# Antibody Fv variants against a Sulfolobaceae lipoate–protein ligase

The target is lipoate–protein ligase from Sulfolobaceae.

Target sequence: MDVFKVNLMLCEKVFRSKQGKTVILRVYFDGKIEKVEITGDFFADEKDLEMLEKYLRDLKIPKIEIIGFDPEEILEKIKDCL

Starting Fv, numbered sequentially along each chain: VH: QVQLQESGPGLVKPSETLSLTCTVSGFSISDDLVHWVRQAPGKGLEWLGVILSVENPNYNTPFTSRLTISVDTSKNQFSLKLSSVTAADTAVYYCARERDAILDHWGQGTLVTVSS VL: EIVLTQSPDFQSVTPKEKVTITCRASQSVIRVLHWYQQKPDQSPKLLIKHATTLESGIPSRFSGSGSGTDFTLTINSLEAEDAATYYCQQSYKEPLTFGQGTKLEIK

In silico complex, binder last:
């Protein structure tokens, strides 16, 4: 997969949210956060999830709600990748 | 060191309530989860439930009417109560710590026998 | 409920041989699948976490592979102390479930 070339690092975190859902976070780096992917056994509007993933590249949380996890939990886990 | 230790009576009469305690150390109750799992003699492992917060347990479906899981944060203790027991509830009962979606530390287990 | 089916149920193996145990999930658990070893009268001991990562303190002859629905535990050059029952376990979705177990015996 082209995104895994030498310049691009991957940090993966797997955890259970405070609401009891499994969350899988993948953060791709090349000197900065290039991509954030969030999957798991939660339900989210596709556009809201894409917005969250984009905001997280700048360590920001948009005004959205996702059933299954608090977006702030993701930001905490991204810090463990940095 | 993460440690979990189950305790409780080893013999319970049919129709009564099985009551167990899991005493933990080496991790924060606010950061990690504790699950209960049992194993009937010679059989496989069966997940009973987890406590997500003081007032928020999740139970395996067959046990929802009989099982109560709770925590006492001041004592670092997790409790399991299973009511109306029968011989089918004879098992070794384990508590286990979850971190990162992994049951990475288990207690030694305690055998509970349901018999007249 | 996600059902985990292991194969084989039982295997008698000569020391130094390679052992392969499989675990098939009824639906994808991505990589949130773990392998445990259990000896008689002992609690389960974590061997492999998240499908492929060796737990600290576990001998390097143990390895795990797979993702999605098909997973494998491999023991290269079996030792006598590896006689035990092995379980796969998924934490992707509640209820957490275990495979039925694979018992290994030494010839």
């Amino acid at each position: 997969m082209d995104v895994f070339k030498v310049n691009l690092m991957l940090c993966e975190k797997v955890f259970r949210s405070k609401q009891g859902k499994t969350v899988i976070l993948r953060v791709y780096f090349d000197g900065k956060i290039e991509k954030v992917e969030i999957t798991g056994d939660f339900f989210a509007d596709e556009k809201d999830l894409e917005m969250l993933e984009k905001y997280l590249r700048d360590l920001k949380i948009p005004k959205i709600e996702i059933i299954g996890f608090d977006p702030e939990e993701i930001l905490e886990k991204i810090k463990d990748c940095l | 060191q993460v440690q979990l230790q189950e305790s409780g009576p080893g013999l319970v009469k049919p129709s009564e309530t099985l009551s167990l305690t899991c005493t933990v150390s080496g991790f924060s109750i606010s950061d990690d989860l504790v699950h209960w799992v049992r194993q009937a003699p010679g059989k496989g492992l069966e997940w009973l439930g987890v406590i997500l917060s003081v007032e928020n347990p999740n139970y395996n479906t067959p046990f929802t009417s009989r099982l109560t899981i709770s925590v006492d944060t001041s004592k670092n203790q997790f409790s399991l109560k299973l009511s109306s027991v029968t011989a089918a509830d004879t098992a070794v009962y384990y508590c286990a710590r979850e971190r990162d979606a992994i049951l990475d530390h288990w207690g030694q287990g305690t055998l509970v026998t349901v018999s007249s | 409920e996600i059902v985990l089916t292991q194969s084989p149920d039982f295997q008698s193996v000569t020391p130094k041989e390679k052992v392969t145990i499989t675990c098939r999930a009824s639906q994808s658990v991505i990589r949130v699948l773990h392998w445990y070893q259990q000896k008689p009268d002992q609690s389960p001991k974590l061997l492999i976490k998240h499908a492929t990562t060796l737990e600290s303190g576990i001998p390097s002859r143990f390895s795990g592979s797979g993702s999605g629905t098909d997973f494998t535990l491999t023991i290269n050059s079996l030792e006598a102390e590896d006689a035990a029952t092995y379980y796969c376990q998924q934490s992707y979705k509640e209820p957490l479930t275990f495979g039925q177990g694979t018992k290994l015996e030494i010839k």

All structures and outcomes here are computed predictions, and none comes from an experiment.

## Round 1: light-chain R31P

Once light-chain R31P is introduced, the Fv is predicted to become a far weaker binder. Arg31, in CDR-L1, forms a salt bridge with target Glu12, although it also lies near the like-charged target Arg26. The proline variant cannot be placed reliably on the target. Proline removes the charge and restricts the backbone, and either effect could be responsible. The starting design remains the incumbent.

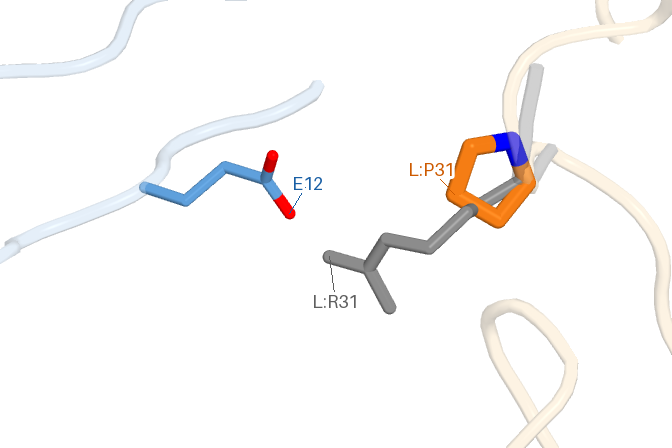
Light-chain R31P laid onto the earlier pose beside target Glu12, with the old side chain gray, the new one orange and the target residue blue. Here and below, any dashes link polar atoms that lie close in one sampled model; the description keeps to bonds found in a majority of the models.

## Round 2: light-chain I30M

The predicted effect of light-chain I30M is favorable for binding. Both residues at this CDR-L1 position rest against Ile24, on a target strand. The longer, more flexible methionine may fit that nonpolar surface better, but the contacts alone do not explain the gain. Met30 is carried forward in the new incumbent.

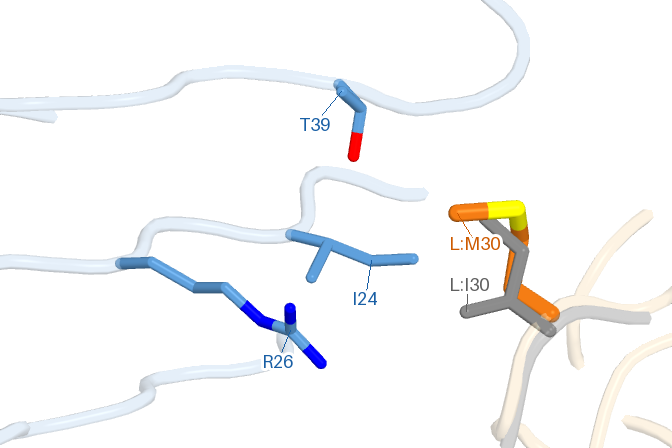
Light-chain I30M with target Ile24, Arg26 and Thr39.

## Round 3: heavy-chain D100S and light-chain Y92K

With heavy-chain D100S and light-chain Y92K, predicted binding goes down sharply. Asp100, in CDR-H3, only grazes target Val14, Phe15 and Lys77. Tyr92, in CDR-L3, packs against target Thr22, Ile24, Gly40 and Asp41, and hydrogen-bonds to the Gly40 backbone and, through its own backbone, to Thr22. The variant has no dependable pose. Losing the ring is a plausible cause, though this round cannot separate the changes. Neither is kept.

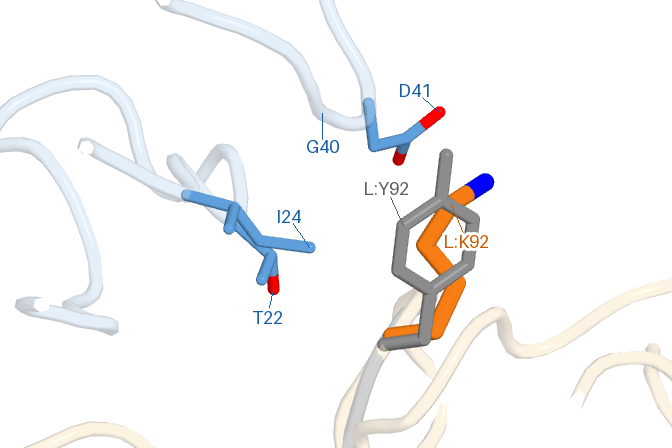
Light-chain Y92K with target Thr22, Ile24, Gly40 and Asp41.

## Round 4: heavy-chain D100F

Once heavy-chain D100F is made, the Fv becomes a much weaker binder in the model. The light contact that Asp100 makes with target Val14, Phe15 and Lys77 might suggest room for a larger residue, yet no convincing complex emerges with phenylalanine. The aspartate may matter for its charge near Lys77 or for the shape of CDR-H3. The incumbent stands.

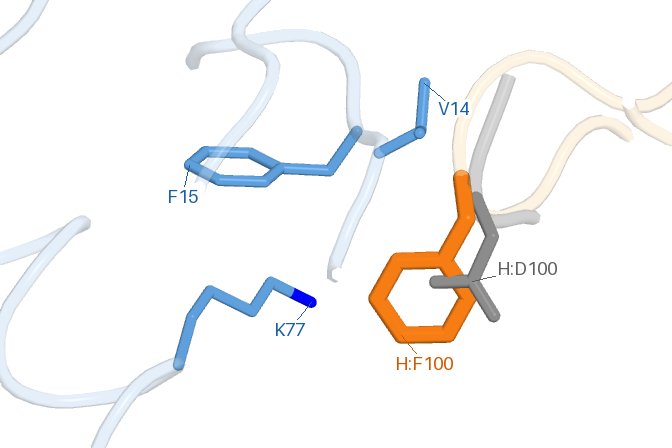
Heavy-chain D100F laid onto the earlier pose, with target Val14, Phe15 and Lys77.

## Round 5: heavy-chain N56Q and light-chain S91Q

The computed effect of heavy-chain N56Q with light-chain S91Q is unfavorable for binding. In CDR-H2, Asn56 brushes target Lys18, whereas Gln56 has no lasting partner. In CDR-L3, Gln91 keeps the backbone hydrogen bonds that serine makes to target Arg16 and Thr22. Heavy-chain Ala101 even gains packing against target Phe15, so the contacts give no clear reason for the decline. Both changes are dropped.

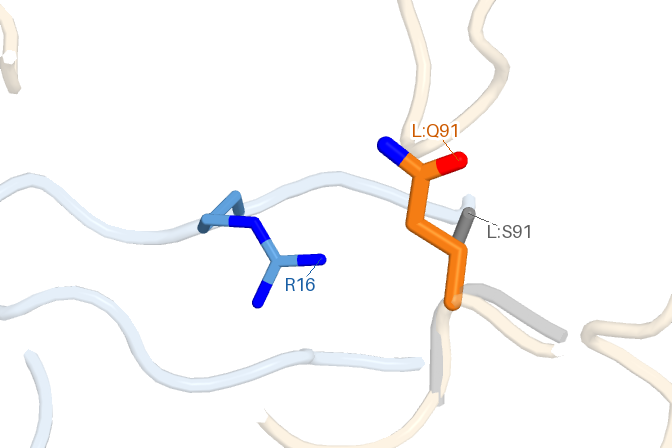
Light-chain S91Q with target Arg16.

## Round 6: light-chain H50L

With light-chain H50L, predicted binding stays about where it is. Histidine and leucine at this CDR-L2 position both lie against target Val14, which suggests that the contact needs a side chain of moderate bulk more than it needs histidine's polar ring. The incumbent keeps His50.

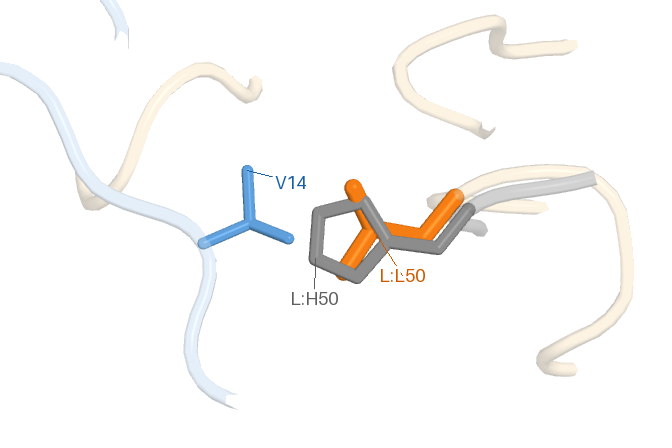
Light-chain H50L with target Val14.

## Round 7: heavy-chain P57T

Once heavy-chain P57T is introduced, the Fv is expected to bind neither appreciably tighter nor weaker. Neither residue at this CDR-H2 position touches the target consistently, and the loop appears to manage without proline's rigidity. Pro57 stays.

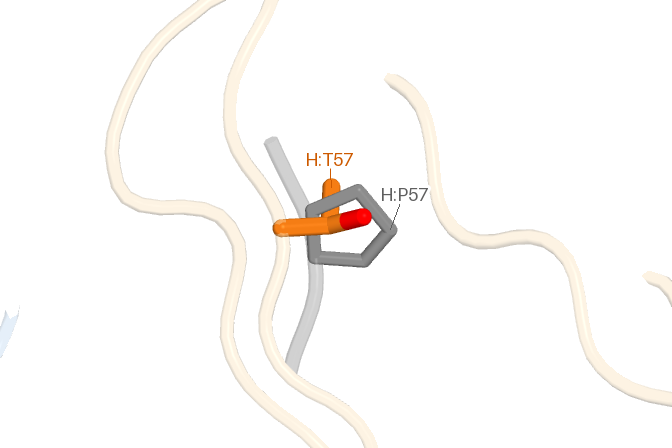
Heavy-chain P57T, with no target residue near enough to draw.

## Round 8: light-chain E94W

The predicted effect of light-chain E94W is strongly favorable for binding. Glu94, in CDR-L3, hardly reaches target Arg16 and Gly20. Trp94 packs against Arg16 and hydrogen-bonds to the Gly20 backbone. An indole offers both a broad face for arginine to lie on and an NH for a backbone carbonyl, which probably outweighs a loosely placed opposite charge.

Elsewhere, light-chain Lys93 gains packing against target Asp41, while heavy-chain Leu33 loses its packing against target Arg16. The Trp94 variant becomes the incumbent.

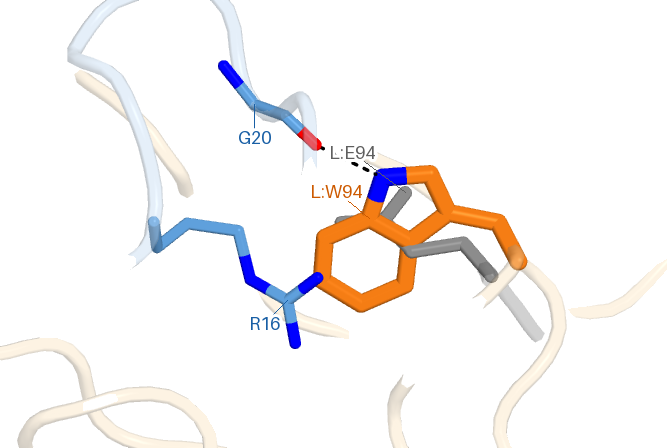
Light-chain E94W with target Arg16 and Gly20.

## Round 9: light-chain S91L

With light-chain S91L, modelled binding holds roughly level. The hydrogen bonds from position 91 to target Arg16 and Thr22 use its backbone and survive the swap. Heavy-chain Leu33 regains packing against target Arg16 while light-chain Val32 loses it against target Val14, and these shifts may cancel. The incumbent keeps Ser91.

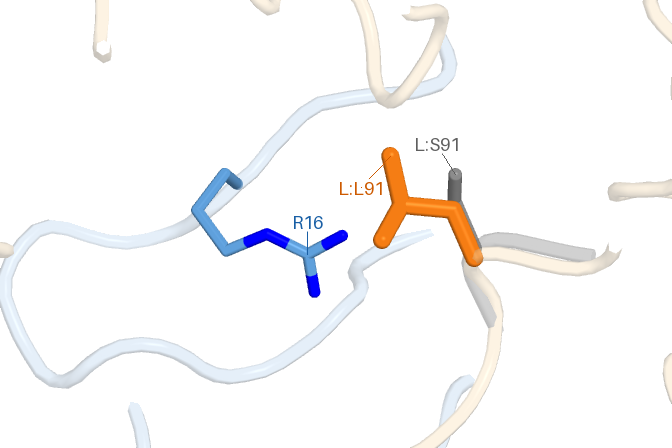
Light-chain S91L with target Arg16.

## Round 10: light-chain M30V and W94E

Once light-chain M30V and W94E are introduced, the Fv is predicted to bind far more weakly. Val30 still sits against target Ile24. Glu94 gives up the tryptophan's packing and hydrogen bond and only skims target Arg16, Gly20 and Asp41, although heavy-chain Leu33 again packs against Arg16. Round 8 points to the loss of Trp94 as the likely main cause, with valine's share unknown. The incumbent retains Met30 and Trp94.

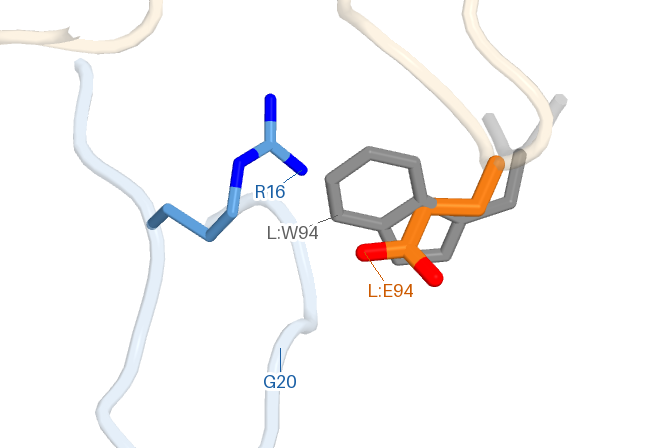
Light-chain W94E with target Arg16 and Gly20.

## Round 11: light-chain Y92K and L96I

The modelled effect of light-chain Y92K with L96I is strongly unfavorable for binding. The Fv adopts a different pose, and the contacts of Tyr92 with target Thr22, Gly40 and Asp41 disappear. Lys92 instead makes a backbone hydrogen bond to target Arg26, packs against target Tyr28 and forms a salt bridge with target Glu37, close to the like charge of target Lys35. Also in CDR-L3, Ile96 loses the faint contact of Leu96 with target Arg16.

New contacts in a shifted pose need not replace the old ones in value. Y92K is common to this round and round 3, which implicates it without isolating it. The incumbent is unchanged.

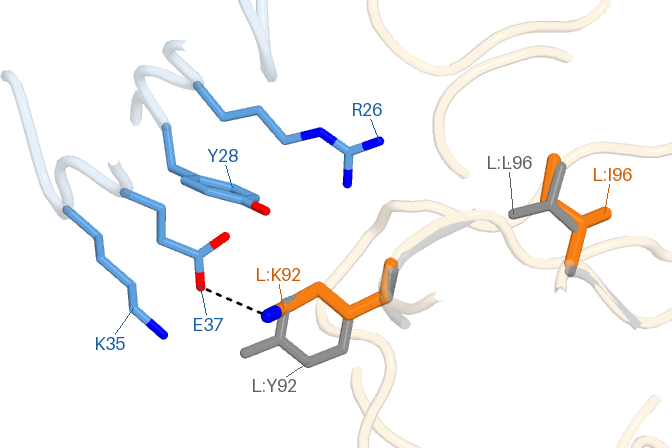
Light-chain Y92K and L96I, with the old binder laid onto the new pose beside target Arg26, Tyr28, Lys35 and Glu37.

## Round 12: heavy-chain L33F and light-chain M30D

With heavy-chain L33F and light-chain M30D, predicted binding goes up. In CDR-H1, Phe33 packs against target Arg16, which Leu33 scarcely reaches in the incumbent. Light-chain Asp30 keeps the contact with target Ile24 and adds a salt bridge to target Arg26. The heavy-chain Ser30 backbone also gains a hydrogen bond to target Lys18, while light-chain Tyr92 stops packing against target Thr22.

An aromatic ring and a carboxylate are both good partners for arginine, so either change or both may account for the gain. Both pass into the new incumbent.

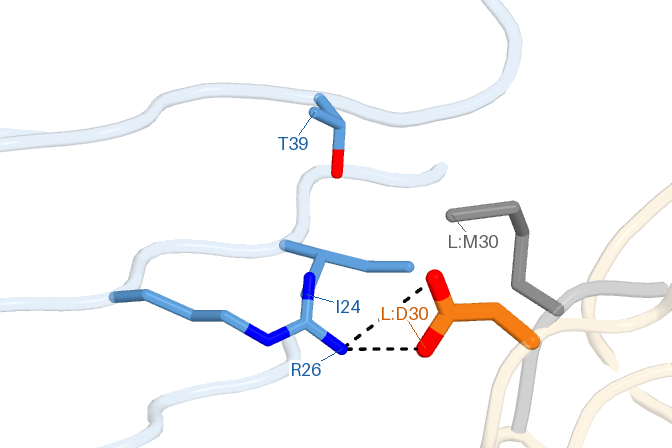
Light-chain M30D with target Ile24, Arg26 and Thr39.

## Round 13: heavy-chain D31A

Once heavy-chain D31A is made, the Fv is predicted to bind about as tightly as before. Asp31, in CDR-H1, has only a glancing contact with target Lys18. Alanine loses it, and the backbone hydrogen bond from heavy-chain Ser30 to Lys18 goes too, so this edge of the interface seems to contribute little. Asp31 stays.

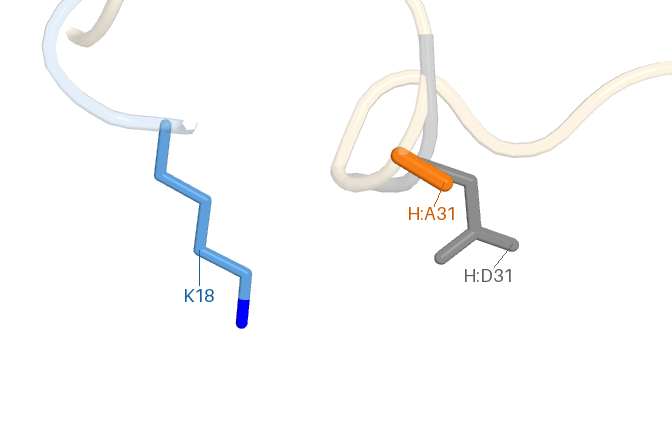
Heavy-chain D31A with target Lys18.

## Round 14: light-chain L96W

The computed effect of light-chain L96W is highly unfavorable for binding. Trp96 packs against target Arg16, which leucine only brushes. However, the backbone hydrogen bonds from light-chain Ser91 to target Arg16 and from heavy-chain Ser30 to target Lys18 are lost, as is the packing of light-chain Tyr92 against target Asp41. The large ring probably crowds an arginine that is already well surrounded. The incumbent keeps Leu96.

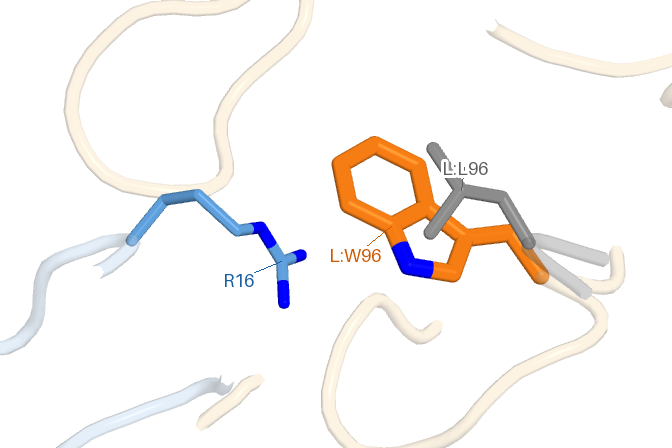
Light-chain L96W with target Arg16.

## Round 15: heavy-chain L52W and A101W

With heavy-chain L52W and A101W, predicted binding falls steeply. Leu52, in CDR-H2, rests against target Gly20, and Ala101, in CDR-H3, lightly touches target Val14 and Arg16. The variant yields no trustworthy pose. Excess bulk is a reasonable guess, but neither tryptophan can be singled out. Neither change is kept.

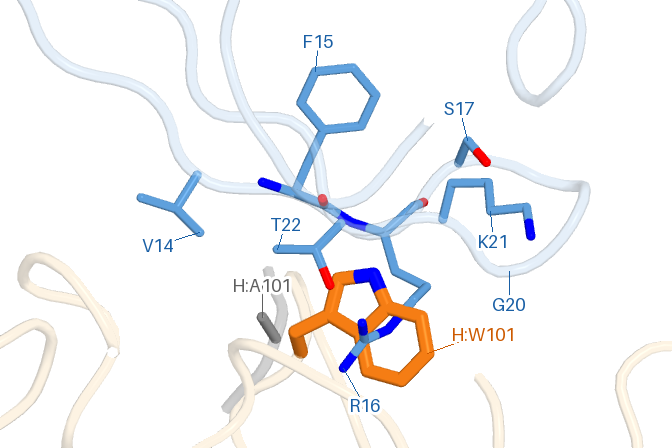
Heavy-chain A101W laid onto the earlier pose, with target residues including Val14, Phe15, Arg16 and Thr22.

## The best design

The round 12 variant ranks best overall, with far better predicted binding than the start. It differs from the start by heavy-chain L33F and light-chain I30D and E94W, and its interface is modelled with confidence.

Final sequence: VH: QVQLQESGPGLVKPSETLSLTCTVSGFSISDDFVHWVRQAPGKGLEWLGVILSVENPNYNTPFTSRLTISVDTSKNQFSLKLSSVTAADTAVYYCARERDAILDHWGQGTLVTVSS VL: EIVLTQSPDFQSVTPKEKVTITCRASQSVDRVLHWYQQKPDQSPKLLIKHATTLESGIPSRFSGSGSGTDFTLTINSLEAEDAATYYCQQSYKWPLTFGQGTKLEIK

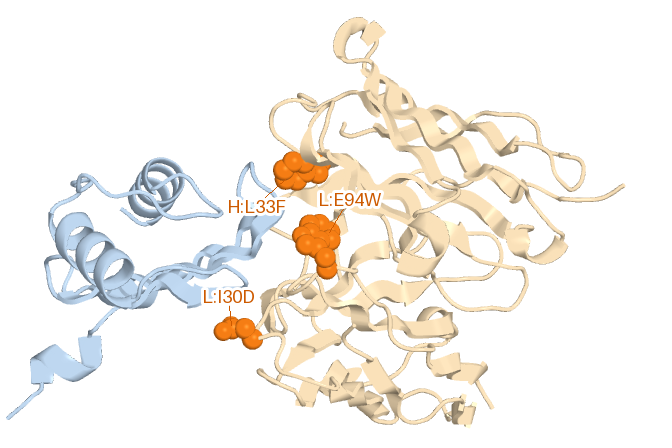
The whole final complex, with the target pale blue, the binder pale orange and the side chains that differ from the start as orange spheres.

## What this target wants from a binder

The predictions favor an interface built around target Arg16, with aromatic side chains at light-chain 94 and heavy-chain 33 and a salt bridge from heavy-chain Glu98. Light-chain Trp94, which also bonds to the backbone of target Gly20, has the clearest support. The same loop supplies backbone hydrogen bonds from positions 91 and 92, and a tyrosine at 92 to cover target Ile24, Gly40 and Asp41.

Around this core, the best model pairs opposite charges: light-chain Arg31 with target Glu12, light-chain Asp30 with target Arg26, light-chain Lys93 with target Asp41, and heavy-chain Asp100 with target Lys77. Light-chain Asp30 and heavy-chain Phe33 are supported only as a pair. Moderately sized residues at light-chain 32 and 50 cover target Val14.

Light-chain H50L and S91L and heavy-chain P57T and D31A make little predicted difference. The predictions disfavor proline at light-chain 31, phenylalanine at heavy-chain 100 and tryptophan at light-chain 96. On the evidence of paired changes only, they also disfavor lysine at light-chain 92, glutamines at heavy-chain 56 and light-chain 91, and tryptophans at heavy-chain 52 and 101. A larger ring appears to help only where it reaches the target while leaving the core hydrogen bonds intact.